# Mutating a minibinder against a DUF669 domain-containing protein

Target, a DUF669 domain-containing protein from Thermoactinomycetaceae: MSQWSEYLSQFQKGYQEAEFDVYDDLPDGQYVMNVEAVRFKTSKTNRPMLEWELAVTEGPFKGRKEWKYHLLDDPDRIGWMKQDLFRAGLQLEDITKLESELPNLLDRKLQIKIQTKSGDNNVFRNLYFQKQLKPQSAETASPVKSDQKVPPWAENQSFPF

Starting binder, 78 residues: RRVARDMDELLSPENPAYRRASARYRDFLAARGQAGRREAILADLTNEDLDVLMALINNAPGIDDESYDFVRDERRRR

A model of the two together, with the target as the first chain:
């Protein structure tokens, strides 16, 4: 045991009783977040999902991250993803091209609303995509999306829905 | 006919279905593994209430597919 470990041992009981700092969620409000990543994943229950990793770009919470998920196992969930994709600036007519379009979402700036709504004995915090922001002057967007093949894993997935 | 359900409209506090669904949310989650209790909780809810409840479960932190599926299956039976 190092001399530091021996010294600190006297504080271990009080240290354990002290709480870790609470990482409070971002407060309600409007944020400009950068799309850090968008990727397909499998949930803990082996369901297909889309994960967004978003980071605040400005203000006192710059660098704070939020994650947004879309389960892809139910038509209602797919429809909610379609709404969010549109708000992120992707008007996707053919869902089978979603994977080839994901790189085009990277580094987009999104206006995000975080809102807490109360019910009886419940508090619901929601992250709402609102729109893509283009802070620079209008310029040619990334190359028009090209036809890209669906990866083999997407073709072989069995989705019970 | 209804157009694609908008998440913002479903989860609006002005939506009566939001108020009814949110009032049942905690009890429904707490009844996990107790199908009879869950069925009793859902029995008083309308189809729109169930749609809102599914949206609430879908948006909750963490992924709770069991609870979502339970409500969806009841909704589909109607």
């Amino acid at each position: 045991m190092s001399q530091w470990s021996e010294y600190l041992s006297q504080f271990q009981k009080g240290y354990q009783e002290a709480e870790f700092d609470v990482y409070d969620d971002l407060p309600d409000g409007q944020y400009v977040m950068n799309v850090e990543a968008v990727r397909f994943k499998t949930s803990k229950t082996n369901r297909p999902m889309l994960e967004w990793e978003l980071a605040v770009t400005e203000g006192p919470f710059k660098g704070r991250k939020e994650w947004k998920y879309h389960l892809l196992d139910d038509p209602d969930r797919i429809g909610w993803m379609k709404q969010d994709l549109f708000r992120a600036g992707l008007q996707l007519e053919d869902i089978t091209k979603l994977e080839s379009e994901l790189p085009n979402l990277l580094d987009r700036k999104l206006q995000i609303k975080i809102q807490t709504k109360s019910g009886d004995n419940n508090v619901f915090r929601n992250l709402y995509f609102q729109k893509q922001l283009k802070p620079q002057s209008a310029e040619t967007a990334s190359p028009v999306k090209s036809d890209q093949k669906v990866p083999p894993w997407a073709e072989n997935q069995s989705f019970p829905f | 006919r209804r157009v694609a359900r908008d998440m913002d409209e479903l989860l609006s506090p002005e939506n009566p279905a939001y108020r009814r669904a949110s009032a049942r949310y905690r009890d429904f989650l707490a009844a996990r593994g107790q199908a009879g209790r869950r069925e009793a909780i859902l029995a008083d809810l309308t189809n729109e209430d169930l749609d809102v409840l599914m949206a609430l479960i879908n948006n909750a932190p963490g992924i709770d597919d069991e609870s979502y599926d339970f409500v969806r299956d009841e909704r589909r039976r109607r």

The target site includes a helical face bearing Arg77, Trp80, Gln83 and Arg87, a strand region bearing Lys117 and Phe124 through Tyr128, and a patch around Arg47, Met49 and Leu71. All structures and binding effects here are predicted by computation; none is measured experimentally.

Each mutant is made from the current lead, initially the starting binder. Mutations always refer to binder residues.

## Mutant 1

Q: What follows from Asp6→Gln with Tyr18→Asp?

A: Predicted affinity is much lower. In the lead, loop residue Asp6 forms a salt bridge with target Arg87, and Tyr18 in helix 2 rests against target Lys117. Losing the charge, the ring or both may be responsible, but the mutant has no reliable placement to inspect.

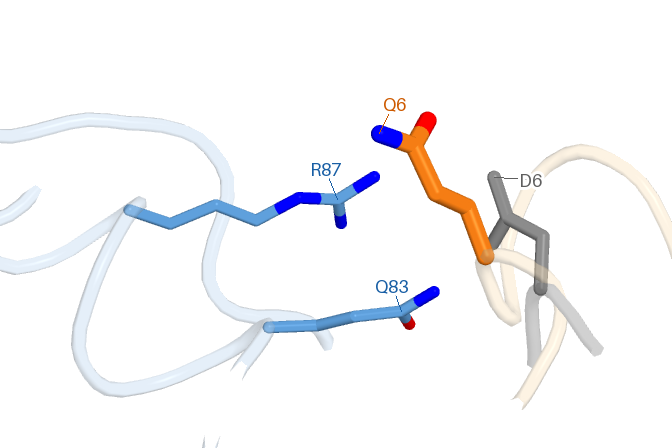
Asp6→Gln, with the old side chain gray, the new one orange, and target Gln83 and Arg87 blue. The close-ups each come from a single predicted structure, whose polar contacts are dashed; the discussion ignores those that don't recur across predictions.

## Mutant 2

Q: What does Asp8→Met do in helix 1?

A: Predicted affinity is essentially unchanged, so the lead keeps Asp8. Methionine gives up the salt bridge to target Arg87, retains contact with target Tyr128 and reaches target Lys113. The added packing plausibly offsets the lost charge pair.

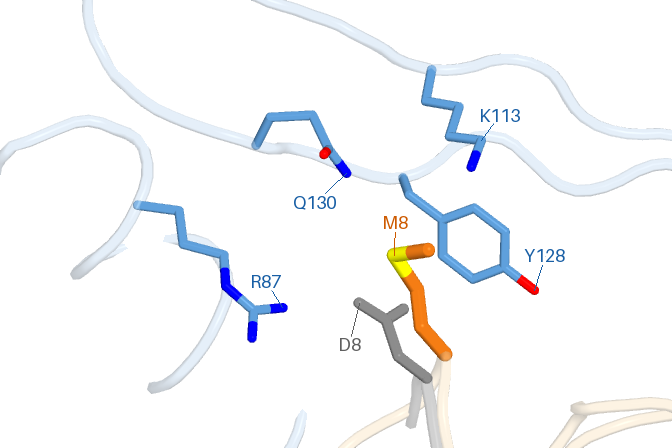
Asp8→Met beside target Arg87, Lys113, Tyr128 and Gln130.

## Mutant 3

Q: How do Arg24→Ala and Arg26→Glu in helix 2 fare?

A: They lower predicted affinity. Arg24 has no steady partner on the target, whereas Arg26 hydrogen-bonds to target Asn122 and the backbone of target Asn121. Reversing the charge at position 26 is a plausible cause, though the mutant's binding mode is uncertain and Ala24 could contribute.

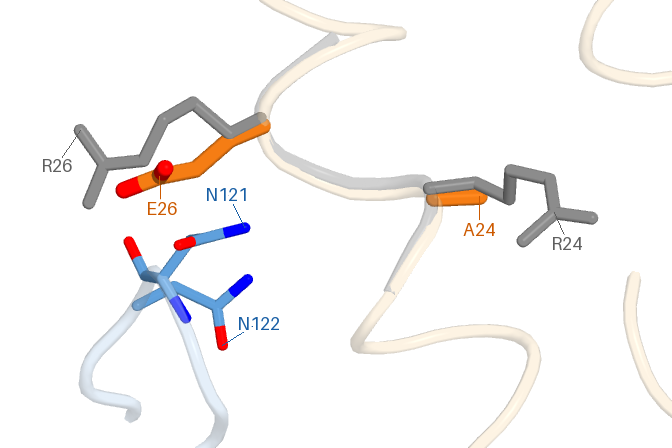
Arg26→Glu and Arg24→Ala, shown with target Asn121 and Asn122.

## Mutant 4

Q: What is the effect of Met7→Asp in helix 1?

A: Predicted affinity is far lower. Met7 lies against target Trp80 and Tyr128, while its backbone hydrogen-bonds to target Gln83. No dependable complex emerges with aspartate, probably because a short, charged group cannot replace a flexible hydrophobic chain beside these rings.

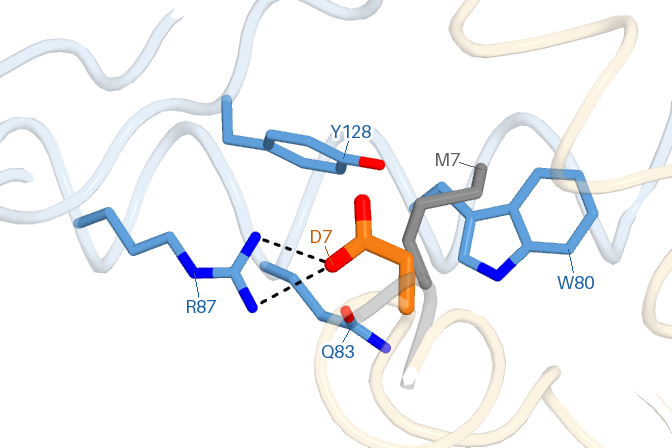
Met7→Asp among target Trp80, Gln83, Arg87 and Tyr128.

## Mutant 5

Q: What happens with Arg5→Gln and Tyr25→Leu?

A: The pair has lower predicted affinity. Loop residue Arg5 bonds to target Gln83 through its backbone, which glutamine could also do. Tyr25 in helix 2 meets target Phe124, so lost aromatic packing is the likelier explanation, though the mutant cannot be placed reliably.

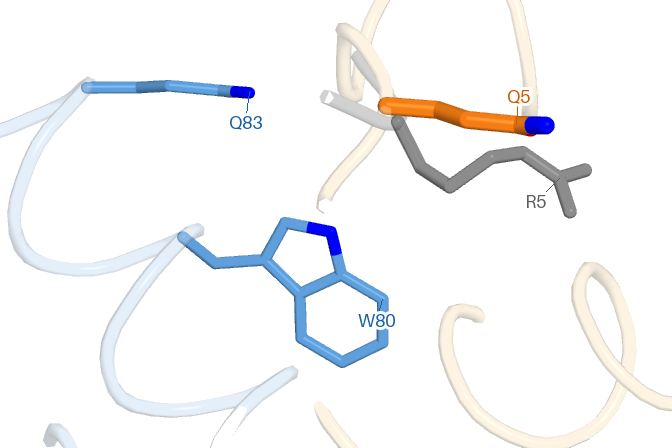
Arg5→Gln near target Trp80 and Gln83.

## Mutant 6

Q: How does Arg5→Gly with Tyr68→Val compare with the current lead?

A: Its predicted affinity is much lower, and its position on the target is unresolved. Tyr68 in helix 5 hydrogen-bonds to target Asp74 and presses against target Arg77 and Trp80. Valine has neither that reach nor the hydroxyl, and glycine may also loosen the loop that bonds to target Gln83.

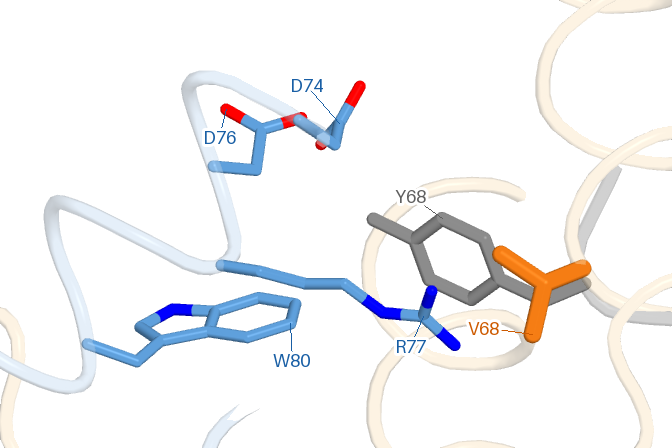
Tyr68→Val overlaid on the lead's pose, with target Asp74, Asp76, Arg77 and Trp80.

## Mutant 7

Q: What comes of Leu11→Arg plus Asn59→Leu?

A: Predicted affinity is far lower, with no convincing binding mode. The backbone of Leu11 in helix 1 bonds to target Lys117, whose charge might repel an arginine. Asn59 in helix 4 hydrogen-bonds to target Asn126, which a leucine side chain cannot do. Either mutation could be responsible.

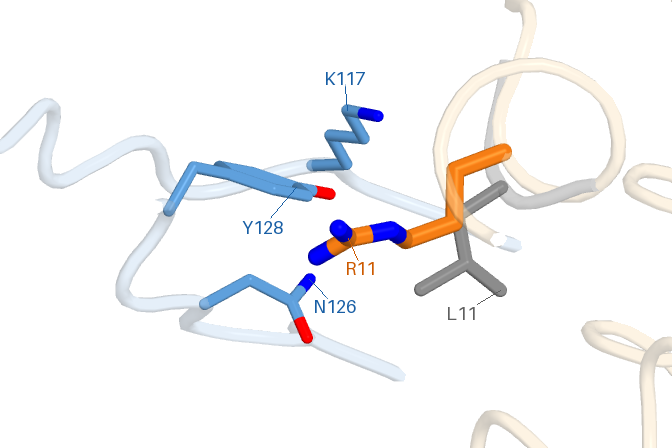
Leu11→Arg overlaid on the lead's pose, with target Lys117, Asn126 and Tyr128.

## Mutant 8

Q: What does Asp65→Ala do in helix 5?

A: It lowers predicted affinity. Asp65 forms salt bridges with target Arg47 and Arg77 and a hydrogen bond with target Thr45. The mutant's contacts are uncertain, but losing this network apparently outweighs any relief from the nearby negative charge of target Asp73.

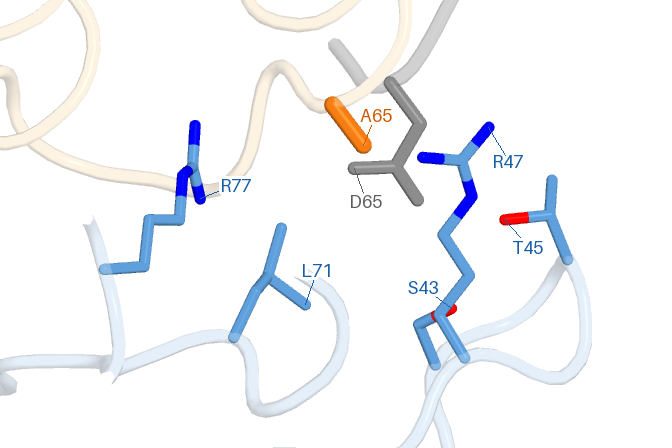
Asp65→Ala with target Ser43, Thr45, Arg47, Leu71 and Arg77.

## Mutant 9

Q: How do Arg5→Glu and Asp8→Gly fare together?

A: Predicted affinity is much lower, and no clear complex emerges. Asp8 loses its charge pairing with target Arg87, but mutant 2 tolerates that. Glycine may instead destabilize helix 1 or forfeit packing against target Tyr128, and the charge reversal at position 5 may add a cost.

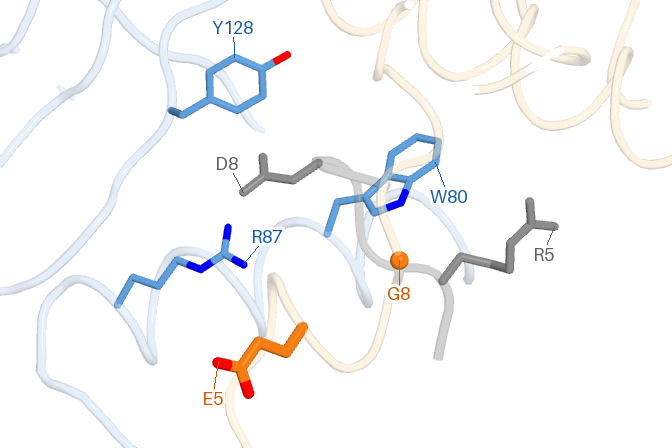
Asp8→Gly and Arg5→Glu overlaid on the lead's pose, with target Trp80, Arg87 and Tyr128.

## Mutant 10

Q: What results from Tyr18→Leu with Ile63→Phe?

A: This mutant has far lower predicted affinity and no trustworthy placement. Loop residue Ile63 fits against target Met49 and Leu71, where phenylalanine may be too bulky. As in mutant 1, the tyrosine ring beside target Lys117 also disappears, so the cause remains ambiguous.

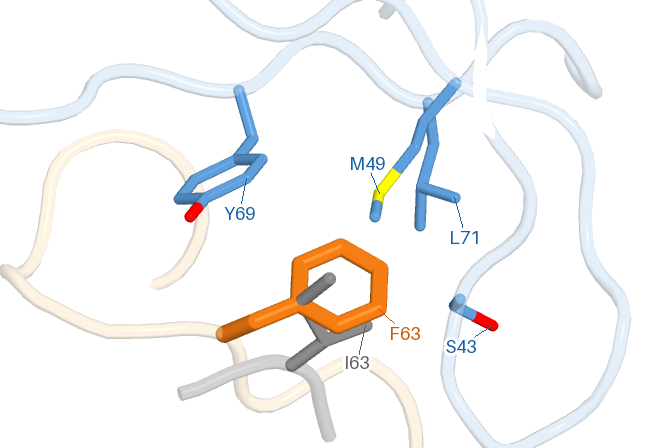
Ile63→Phe beside target Ser43, Met49, Tyr69 and Leu71.

## Mutant 11

Q: What happens with Arg5→Gln and Met54→Pro?

A: Predicted affinity is much lower, leaving the bound arrangement unclear. Met54 only grazes target Asp76 and Trp80, so its contacts explain little. Proline lacks a backbone amide hydrogen and may disrupt helix 4, which carries several interface residues. A contribution from Gln5 cannot be excluded.

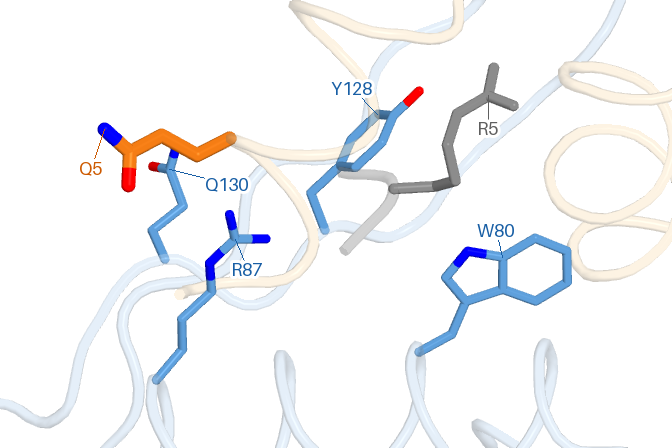
Arg5→Gln overlaid on the lead's pose, with target Trp80, Arg87, Tyr128 and Gln130.

## Mutant 12

Q: What is the effect of Ala55→Asp in helix 4?

A: It gives far lower predicted affinity. Ala55 sets its methyl group against target Trp80. The mutant cannot be positioned with confidence, but stripping water from a carboxylate to bury it against that ring is likely to be costly.

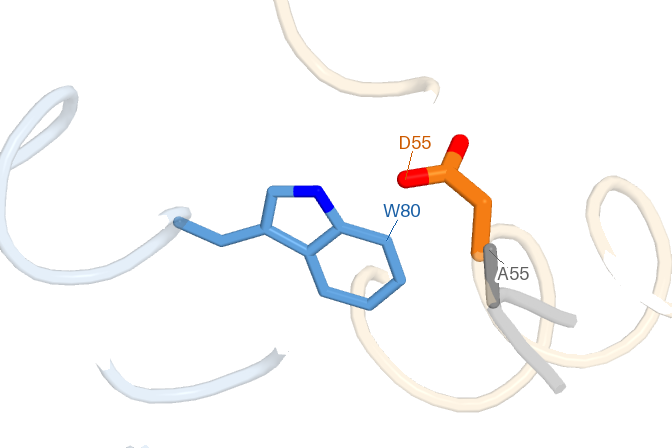
Ala55→Asp next to target Trp80.

## Mutant 13

Q: What follows from Ala30→Gly with Pro61→Val?

A: Predicted affinity is higher, and this mutant replaces the starting binder as the current lead. Position 30 in helix 2 makes no lasting target contact before or after. Loop residue Pro61 makes none either, but Val61 nestles against target Arg125 and Asn126 and forms a backbone-to-backbone hydrogen bond with Arg125.

Replacing proline frees the backbone and supplies an amide hydrogen, a plausible but unisolated source of the gain. The binder also shifts: Arg26 now reaches target Ser118, Gly119 and Phe124, while Asp8 leaves target Tyr128, and Leu11 and Pro13 lose their contacts with target Lys117.

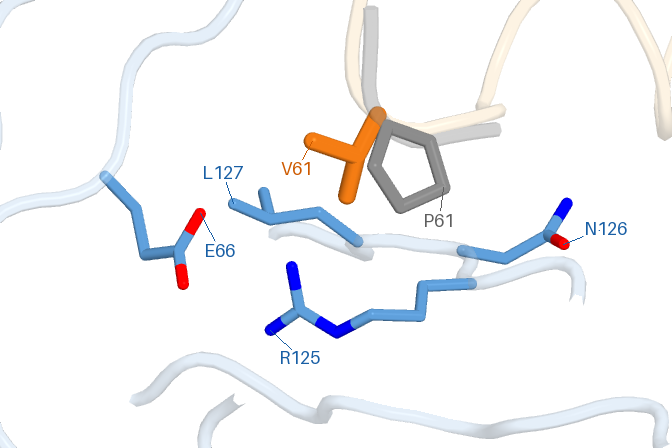
Pro61→Val, with the earlier binder overlaid on the mutant's pose, beside target Glu66, Arg125, Asn126 and Leu127.

## Mutant 14

Q: What does Ile63→Pro do in the same loop?

A: Predicted affinity is lower. In the current lead, Ile63 touches target Met49, Tyr69 and Leu71, whereas proline retains only Tyr69. Reduced hydrophobic coverage probably explains the loss, and Ile63 stays.

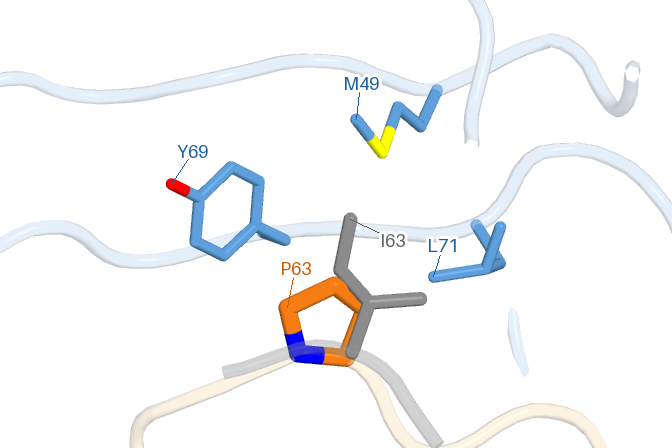
Ile63→Pro beside target Met49, Tyr69 and Leu71.

## Mutant 15

Q: How do Arg26→Ala and Ala55→Gln fare together?

A: Predicted affinity is much higher, and both mutations enter the current lead. Ala26 stays against target Ser118 and Phe124 but loses arginine's hydrogen bond to the Ser118 backbone and its contact with target Gly119. Gln55, like alanine, lies against target Trp80. Elsewhere, binder Ser22 gains a hydrogen bond to target Lys117, while binder Arg5 and Met7 lose contacts with Trp80.

These contacts do not readily explain so large a gain. A smaller residue 26 may let helix 2 settle, or neutral glutamine may cover more of the ring without aspartate's charge.

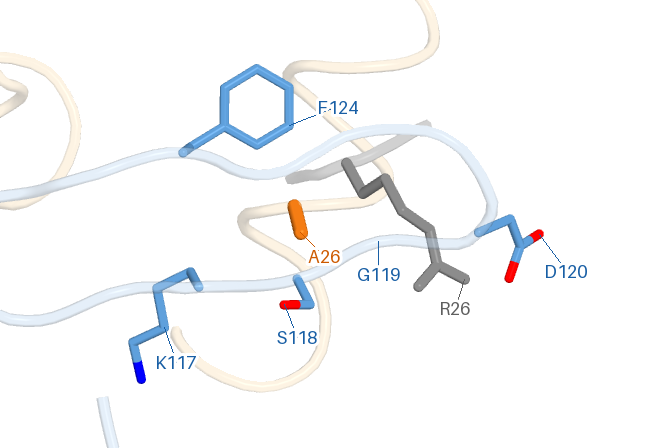
Arg26→Ala with target Lys117, Ser118, Gly119, Asp120 and Phe124.

## Mutant 16

Q: What comes of Leu29→Lys plus Ala60→Gly?

A: Predicted affinity stays about the same, and neither mutation is kept. Lys29 in helix 2 preserves leucine's contact with target Phe124, presumably through its hydrocarbon stem. Loop position 60 only brushes target Arg125 and Asn126 either way. Binder Asp65 loses its hydrogen bond to target Thr45, and binder Arg76 its salt bridge to target Asp74, with no evident net cost.

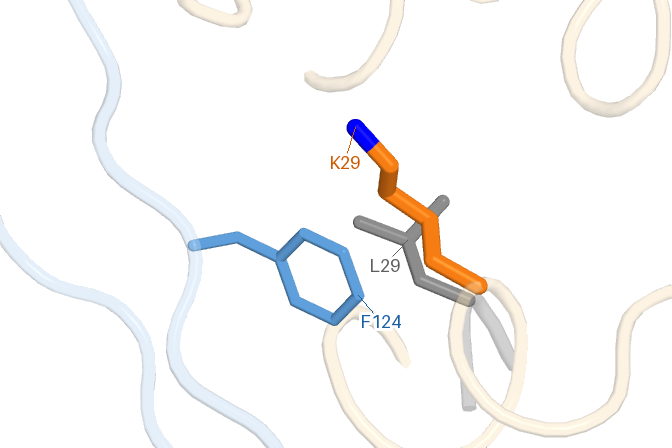
Leu29→Lys next to target Phe124.

## Mutant 17

Q: What is the effect of Gln55→Val in helix 4?

A: Predicted affinity is higher, making this the current lead. Both side chains rest on target Trp80, but compact, nonpolar valine probably suits the ring better than a polar amide does, consistent with aspartate's poor showing here. Meanwhile, binder Met7 gains packing against target Gln83, and binder Ile63 loses touch with target Leu71.

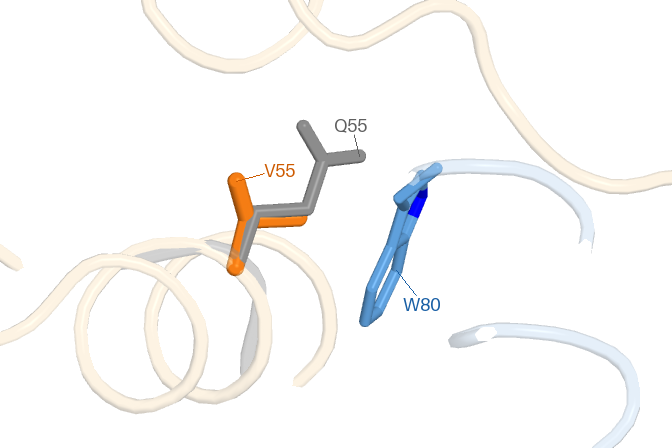
Gln55→Val next to target Trp80.

## What the target wants

The best design overall is mutant 17, which carries Arg26→Ala, Ala30→Gly, Ala55→Val and Pro61→Val and has much higher predicted affinity than the starting binder.

Its sequence: RRVARDMDELLSPENPAYRRASARYADFLGARGQAGRREAILADLTNEDLDVLMVLINNAVGIDDESYDFVRDERRRR

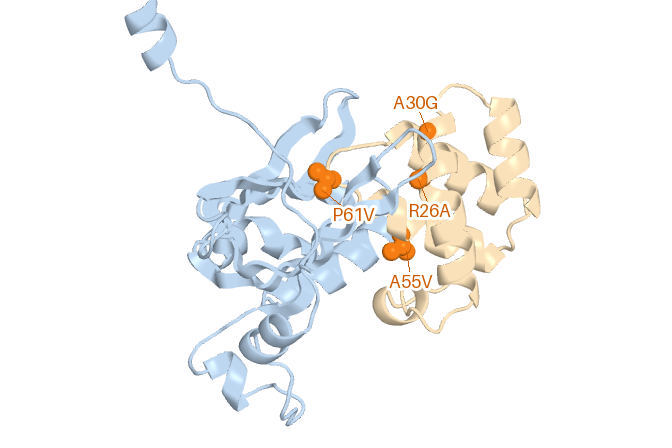
The whole final complex, with the target pale blue, the binder pale orange and side chains that differ from the start as orange spheres.

The predictions favor hydrophobic and aromatic side chains around target Trp80, supplied by binder Met7, Val55 and Tyr68, the last also hydrogen-bonding to target Asp74. They also favor an acidic residue at binder position 65 to pair with target Arg47 and Arg77.

Along the target strands, the favored design uses Asn59 and Val61 for backbone hydrogen bonds with target Leu127 and Arg125, and Ile63 to cover target Met49 and Tyr69. In helix 2, Tyr25 meets target Lys117 and Asn126, while a small Ala26 and Leu29 meet target Phe124. Single mutations support the preferences at positions 7, 55, 63 and 65; the others rest on paired mutations and modelled contacts.

The predictions disfavor aspartate at binder positions 7 and 55, proline at 63 and alanine at 65. Less directly, they argue against proline within helix 4 and against removing the interface tyrosines. Positions 8 and 29 appear more forgiving, accepting long side chains that preserve their packing.